The target is a protein containing a type IV restriction endonuclease Mrr domain.

Target sequence: MDWKEFENLIAKIFELNDFKVEKKVIFKDGKRHEIDLVATRFDKIFCVDCKYWGMGRYKKTSLKKAAEKQVERCLKLKEVRKLKQPVYSVIVTLHEEDLIFYGKTVFVPLSKLNSFLNEFEMYEVEPV

Its site combines helices, loops and a little strand, and the binder is a nanobody.

Starting sequence: EVQLVESGGGLVQAGGSLRLSCVASGISIRGSVLAWYRQPPGNERDWVATIVDDLTIYADSVKGRFTVSRDNAKNTLYLQMNSLEPEDTATYYCWDLINRIWGQGTLVTVSS

In silico complex, binder last:
């Protein structure tokens, strides 16, 4: 399975949870920004980064940088589009076994993404 | 060492049914993302179905006819194939997306 198939599977999982999914969202705020997926439903919006490569290869510093960058992307999208719904920062990972919370970003293993979405309110995740 | 072993292939008449098994070792299928692919004779490998978390997702060509399930106690993935058509003739492969491991395949032949 290649990167495109990984991204398509994530998009499909969001669609099955009643989200409308935009792929490769490009927008400008002085600089060009790109978000892998933006999943929109009446009550919430997810900005999603898709990490096909294993996070286990990367050190703790790499998790921090990825989480902070995703929050930045979410904030800029919210600002540019004047979004009213809560916007959440998510990174979907391939190799992790468990959820990882870092600041306002949740790292969600692909193998737990559907359960995460169904049980989302349980986790008390903060919007950006 | 991670290993996937498919079995259950064979010759079946059109309209018939067949169940394929994929036994995993070296990993637990419970937390895995597993898929079935097939390679028709002389063609490229095509995606058939994926099981991820509590979801099963199917290619349009097999939706409603094929069912994927897993038995965590036996560490085995199943593909139940019903209403088989000659176009379903292929070698069927089990794929572990996380470890990037293929099985060796099992041949299914559907005759008219």
């Amino acid at each position: 399975m290649d990167w495109k198939e990984f991204e398509n599977l994530i998009a499909k999982i969001f669609e099955l949870n009643d989200f409308k999914v935009e792929k490769k969202v490009i927008f400008k705020d002085g600089k060009r920004h790109e978000i892998d997926l933006v999943a929109t439903r009446f009550d919430k919006i997810f900005c999603v980064d898709c990490k096909y490569w294993g996070m286990g290869r990367y050190k703790k510093t790499s998790l921090k940088k990825a989480a902070e960058k995703q929050v930045e992307r979410c904030l800029k999208l919210k600002e540019v589009r004047k979004l009213k719904q809560p916007v959440y920062s998510v990174i979907v990972t391939l190799h992790e076994e468990d959820l990882i919370f870092y600041g306002k970003t949740v790292f969600v293993p692909l193998s737990k993404l559907n359960s995460f979405l169904n049980e989302f309110e349980m986790y008390e995740v903060e919007p950006v | 060492e991670v290993q996937l072993v498919e079995s259950g292939g064979g010759l079946v008449q059109a309209g018939g049914s067949l169940r394929l098994s994929c036994v995993a070792s070296g990993i637990s299928i419970r937390g895995s993302v597993l898929a079935w692919y097939r390679q028709p004779p002389g063609n490229e490998r095509d995606w058939v179905a994926t099981i991820v978390d509590d979801l099963t997702i199917y290619a349009d060509s097999v939706k409603g006819r094929f069912t994927v399930s897993r038995d965590n106690a036996k560490n085995t993935l199943y593909l139940q194939m019903n209403s088989l058509e000659p176009e379903d003739t292929a070698t069927y492969y089990c794929w572990d997306l996380i470890n990037r491991i293929w099985g060796q395949g099992t041949l299914v032949t559907v005759s008219s």

Numbering runs sequentially along each chain, and residues are the binder's unless marked as the target's. All structures and binding effects here are computed, so experiments would have to confirm them. Each step modifies the current lead, the best design so far.

## Step 1: Val52 and Trp95

Q: Val52 in CDR2 touches target Ile13 and Leu110, and Trp95 in CDR3 touches target Met1. How does p.Val52Phe with p.Trp95Leu fare against the start?

A: Far worse, by prediction. No reliable pose emerges. Phenylalanine may be too bulky, but either swap could be responsible.

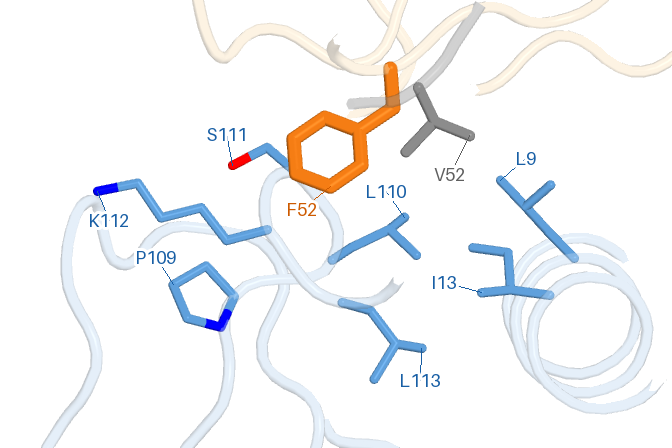
p.Val52Phe, overlaid on the earlier pose near target Ile13 and Leu110 (old side chain gray, new orange, target blue). Throughout, dashed lines are the polar contacts of just the one model drawn; the discussion ignores those that don't recur across predictions.

## Step 2: Asp54 and Leu97

Q: Asp54 hydrogen-bonds to target Asn114, while Leu97 in CDR3 meets target Met1 and Leu94. Do p.Asp54Asn and p.Leu97Trp strengthen or weaken the complex?

A: They greatly strengthen the modelled complex, and both are kept. Asn54 has no steady contact, but Trp97 reaches target Met1, Glu5, Phe6, Leu9 and Tyr52. Framework Tyr37 and Trp102 also join the interface. The broad indole probably fills this largely nonpolar patch better, though its effect is not isolated.

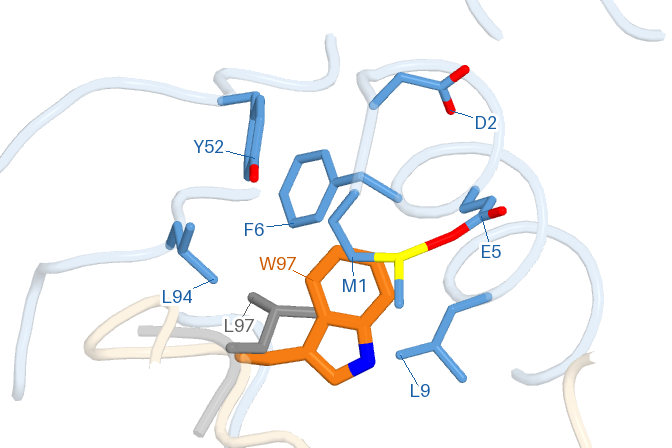
p.Leu97Trp among target Met1, Phe6, Leu9 and Tyr52.

## Step 3: Leu55 and Trp95

Q: Leu55 in CDR2 rests on target Ile13, Leu16 and Asn114, and Trp95 on target Met1. Which binds more strongly, p.Leu55His with p.Trp95Val or the current lead?

A: The lead, in the prediction. Val95 still reaches target Met1, but His55 retains only target Leu16. A polar ring may suit this surface poorly.

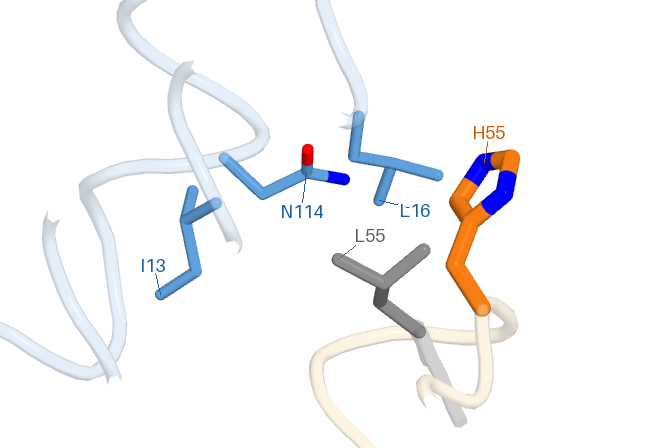
p.Leu55His beside target Ile13, Leu16 and Asn114.

## Step 4: Thr50 and Arg100

Q: Thr50 in CDR2 contacts target Leu9, and Arg100 in CDR3 contacts target Tyr52. Do p.Thr50Lys and p.Arg100Asn reduce affinity?

A: Yes, predicted affinity falls sharply. Neither new residue holds a contact. Lysine's charge may be unwelcome beside leucine, and asparagine may be too short.

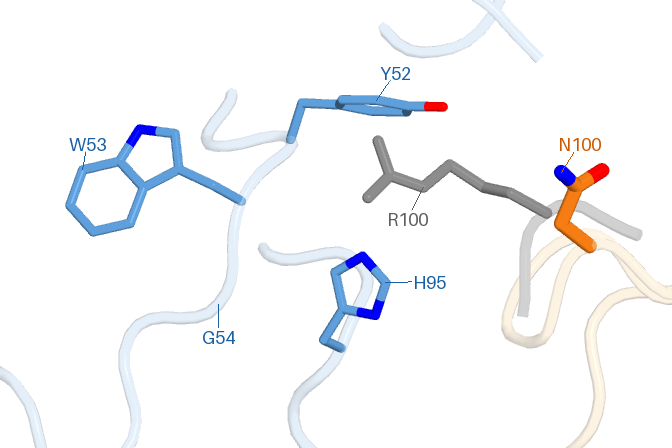
p.Arg100Asn near target Tyr52.

## Step 5: Asp53 and Ile98

Q: Asp53 in CDR2 touches target Asn114 and hydrogen-bonds to target Ser115. Ile98 in CDR3 touches target Leu94, its backbone bonding to target His95. How do p.Asp53Leu and p.Ile98Val fare?

A: They are predicted to fare worse. Leu53 only grazes target Ser111, and Val98 scarcely reaches its neighbours. Lost hydrogen bonds and looser packing could both contribute.

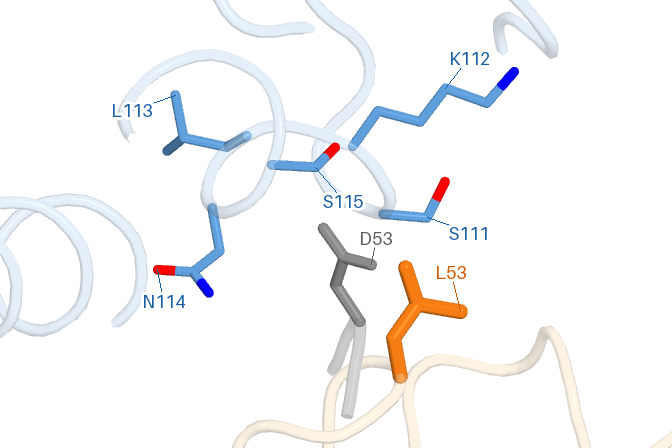
p.Asp53Leu near target Ser111 and Ser115.

## Step 6: Leu55 and Ile57

Q: Leu55 meets target Ile13, Leu16 and Asn114, and nearby Ile57 meets target Lys12 and Leu16. Do p.Leu55Met and p.Ile57Leu strengthen or weaken binding?

A: They weaken computed binding. The contacts are unchanged and do not explain why.

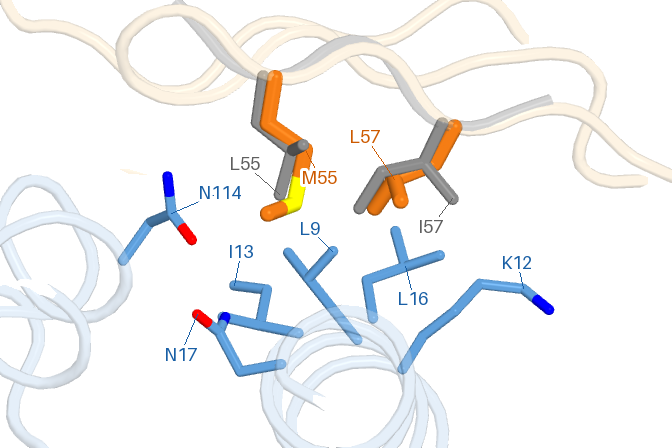
p.Leu55Met and p.Ile57Leu against target Lys12, Ile13 and Leu16.

## Step 7: Val52 and Ile98

Q: Val52 touches target Ile13, while Ile98 engages target Leu94 and His95. Which binds more strongly, p.Val52Ile with p.Ile98Tyr or the current lead?

A: The variant is predicted to be stronger and becomes the lead. Ile52 meets target Leu9, Leu110 and Ser111, and Tyr98 lies against target Leu94 and His95. The larger side chains plausibly pack well enough to offset Asp53's lost hydrogen bonds to target Ser115.

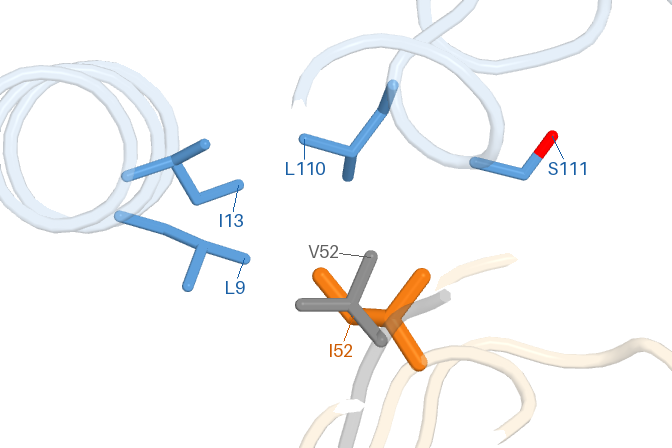
p.Val52Ile among target Leu9, Leu110 and Ser111.

## Step 8: Ser32 and Asp53

Q: Neither Ser32 in CDR1 nor Asp53 now holds a steady contact. Do p.Ser32Asp and p.Asp53Asn reduce affinity?

A: No, predicted affinity rises, and both carry forward. Asp32 remains without a partner, while Asn53 hydrogen-bonds to the backbone of target Ser111. Unlike aspartate, an amide side chain can donate a hydrogen bond, which may explain the gain.

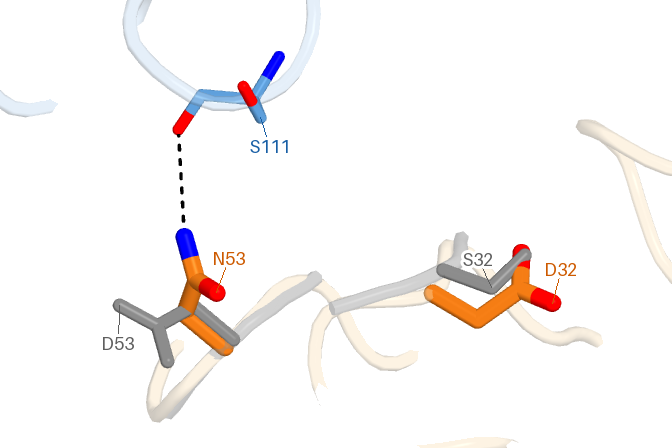
p.Asp53Asn and p.Ser32Asp with target Ser111.

## Step 9: Ile52 and Tyr98

Q: Ile52 contacts target Leu110 and Ser111, and Tyr98 covers target Leu94 and His95. How do the reversions p.Ile52Val and p.Tyr98Ile fare?

A: Much worse, in the model. Val52 keeps only target Ser111, and Ile98 only target Leu94. A salt bridge between framework Asp60 and target Lys12 also disappears. The smaller pair probably underfills the site.

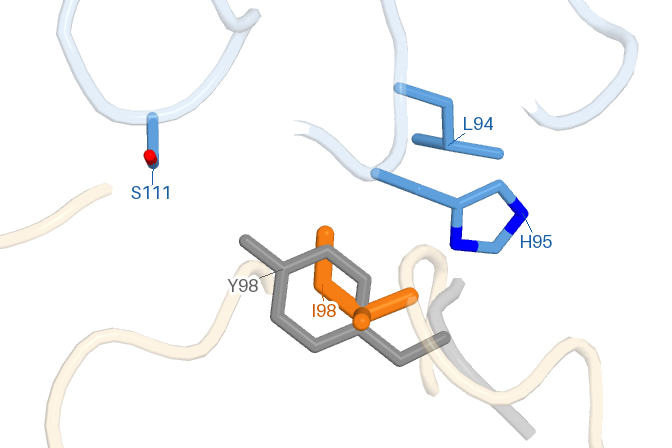
p.Tyr98Ile beside target Leu94 and His95.

## Step 10: Leu55 and Tyr98

Q: Leu55 now rests on target Asn114, and Tyr98 on target Leu94 and His95. Do p.Leu55Gly and p.Tyr98Phe strengthen or weaken the complex?

A: They weaken the predicted complex greatly. Gly55 hardly reaches target Asn114, Phe98 keeps only target His95, and Ile52 changes partners. A floppier CDR2, the missing hydroxyl or both may be responsible.

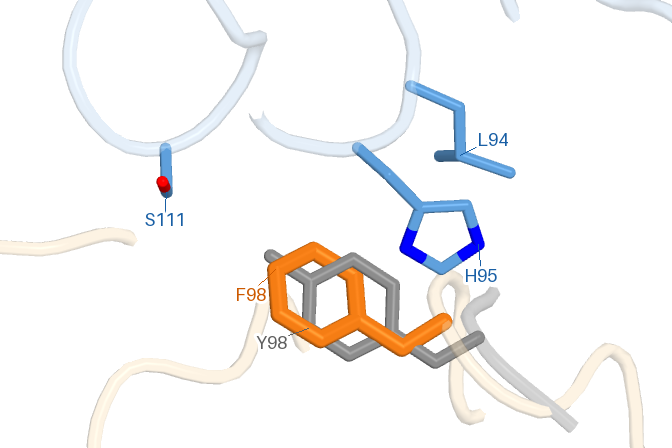
p.Tyr98Phe near target Leu94 and His95.

## Step 11: Thr50 and Tyr58

Q: Thr50 meets target Leu9, and Tyr58 in CDR2 brushes target Lys12. Which binds more strongly, p.Thr50Ile with p.Tyr58His or the current lead?

A: The lead, by a wide computed margin. Ile50 still meets target Leu9, but His58 lacks a steady contact and Asp60 loses its salt bridge. The binder may sit differently on the helix.

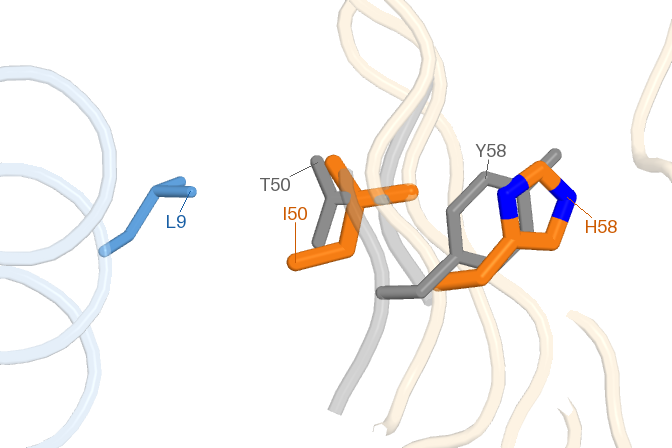
p.Thr50Ile and p.Tyr58His with target Leu9.

## Step 12: Leu55 and Arg100

Q: Leu55 touches target Asn114. Arg100 now lies along target Tyr52, Gly54 and Met55, hydrogen-bonding to the backbone of target Trp53 and Gly54. Do p.Leu55Pro and p.Arg100Met reduce affinity?

A: Yes, a large drop is predicted. Met100 keeps only target Tyr52 and cannot donate those bonds. Pro55 touches target Leu16 and Asn114 but may distort CDR2, since Asn53's hydrogen bond goes too.

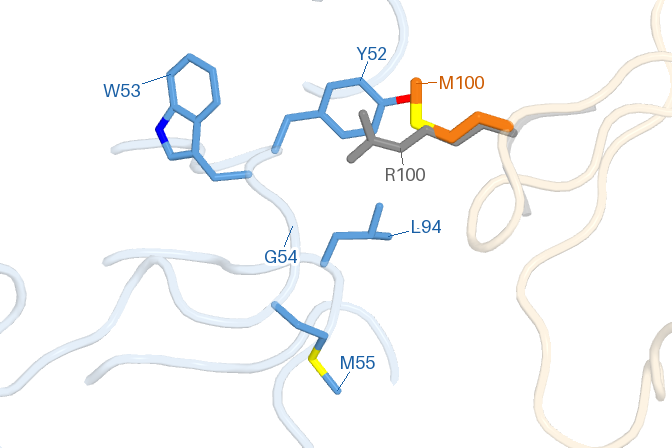
p.Arg100Met beside target Tyr52, Trp53 and Gly54.

## Step 13: Thr50 and Tyr98

Q: Thr50 sits against target Leu9, and Tyr98 against target Leu94 and His95. How do p.Thr50Tyr and p.Tyr98Arg fare?

A: Far worse, as modelled. Tyr50 reaches target Leu9 and Lys12, but Asp60's salt bridge breaks, and Arg98 merely skims target His95. Crowding at 50 and losing the ring at 98 are plausible causes.

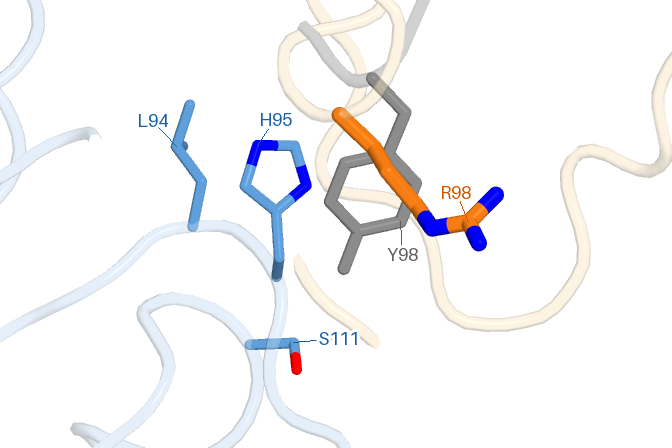
p.Tyr98Arg near target Leu94 and His95.

## Step 14: Tyr98 and Arg100

Q: Tyr98 covers target Leu94 and His95, while Arg100 grips target Tyr52 through Met55. Do p.Tyr98Asn and p.Arg100Lys strengthen or weaken binding?

A: They are expected to weaken it. Asn98 touches only target His95. Lys100 keeps target Tyr52 and Met55 and the bond to target Gly54's backbone, suggesting that lysine partly replaces arginine.

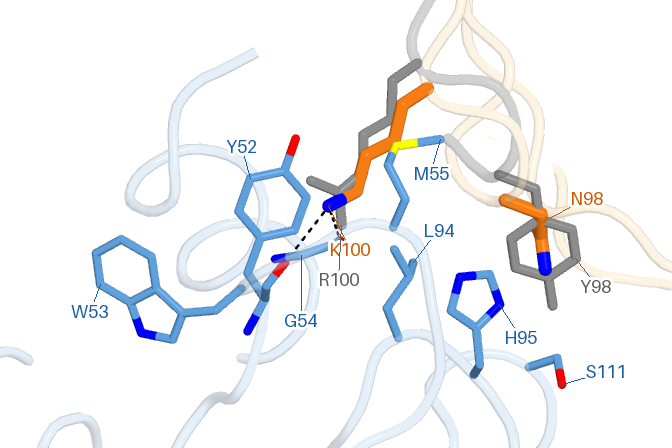
p.Arg100Lys and p.Tyr98Asn with target Tyr52, Gly54 and His95.

## Step 15: Ile52 and Asn53

Q: Ile52 meets target Leu110 and Ser111, and Asn53 bonds to that serine's backbone. Which binds more strongly, p.Ile52Pro with p.Asn53Trp or the current lead?

A: The lead is predicted to be much stronger. Pro52 just grazes target Ser111, which Trp53 touches without a hydrogen bond. The pair probably sacrifices both close packing and a polar anchor.

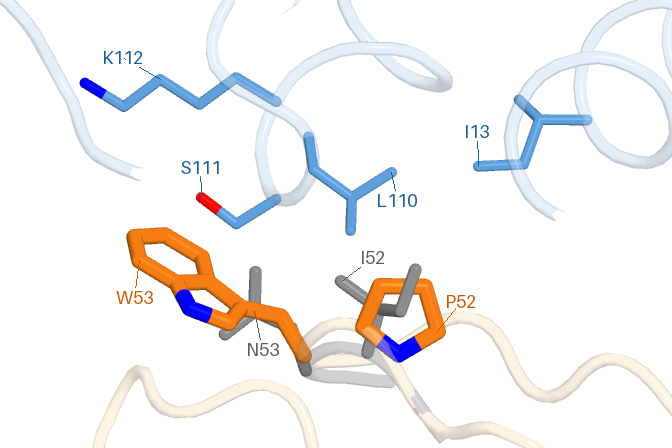
p.Ile52Pro and p.Asn53Trp beside target Leu110 and Ser111.

## Step 16: Ile52 and Tyr98

Q: Ile52 touches target Leu110 and Ser111, and Tyr98 touches target Leu94 and His95. Do p.Ile52Arg and p.Tyr98Pro reduce affinity?

A: Yes, computed affinity drops steeply. With no dependable pose, any reason is tentative: arginine may bury a charge, and proline may bend CDR3.

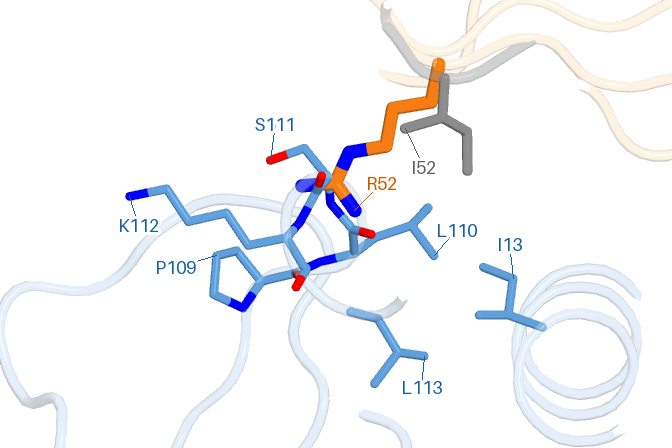
p.Ile52Arg, overlaid on the earlier pose near target Ile13 and Leu110.

## Step 17: Asn53 and Tyr58

Q: Asn53 bonds to target Ser111's backbone, and Tyr58 lightly touches target Lys12. How do p.Asn53Pro and p.Tyr58Arg fare?

A: Worse, by prediction. Arg58 likewise only brushes target Lys12. Pro53 touches target Ser111 but cannot donate a hydrogen bond, a likely cost.

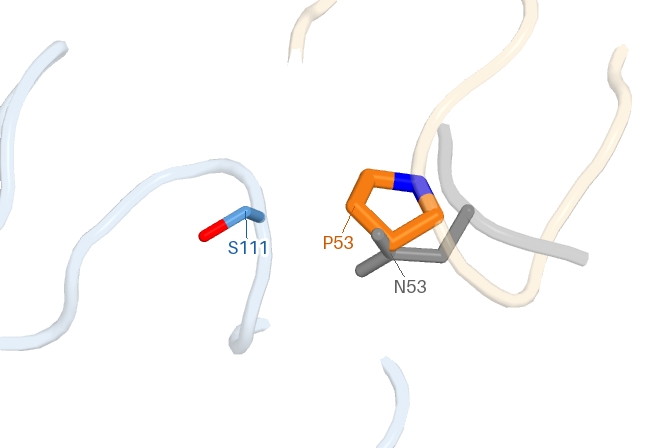
p.Asn53Pro beside target Ser111.

## What this target wants

The best design comes from step 8 and is predicted to bind far better than the start. It carries p.Ser32Asp, p.Val52Ile, p.Asp53Asn, p.Asp54Asn, p.Leu97Trp and p.Ile98Tyr.

Final sequence: EVQLVESGGGLVQAGGSLRLSCVASGISIRGDVLAWYRQPPGNERDWVATIINNLTIYADSVKGRFTVSRDNAKNTLYLQMNSLEPEDTATYYCWDWYNRIWGQGTLVTVSS

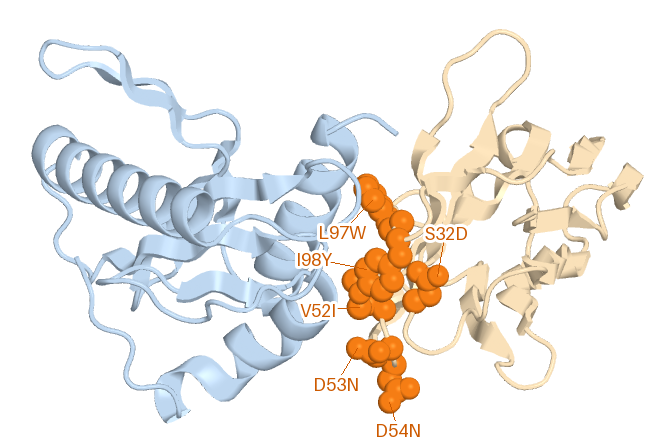
The final complex, with the target pale blue, the binder pale orange and changed side chains as orange spheres.

Because swaps come in pairs, individual preferences are inferred. In CDR3, the predictions favor tryptophan at 97 against the patch around target Phe6, tyrosine at 98 over target Leu94 and His95, and arginine at 100 to bond with the target's loop backbone.

In CDR2, they favor a small threonine at 50, isoleucine at 52, a hydrogen-bonding amide at 53 and branched nonpolar side chains at 55 and 57. Framework Tyr37 and Asp60 add polar links to target Glu5 and Lys12.

They disfavor variants with larger residues at 50, phenylalanine or arginine at 52, replacements for Leu55, Tyr98 or Arg100, or proline in the contacting loops.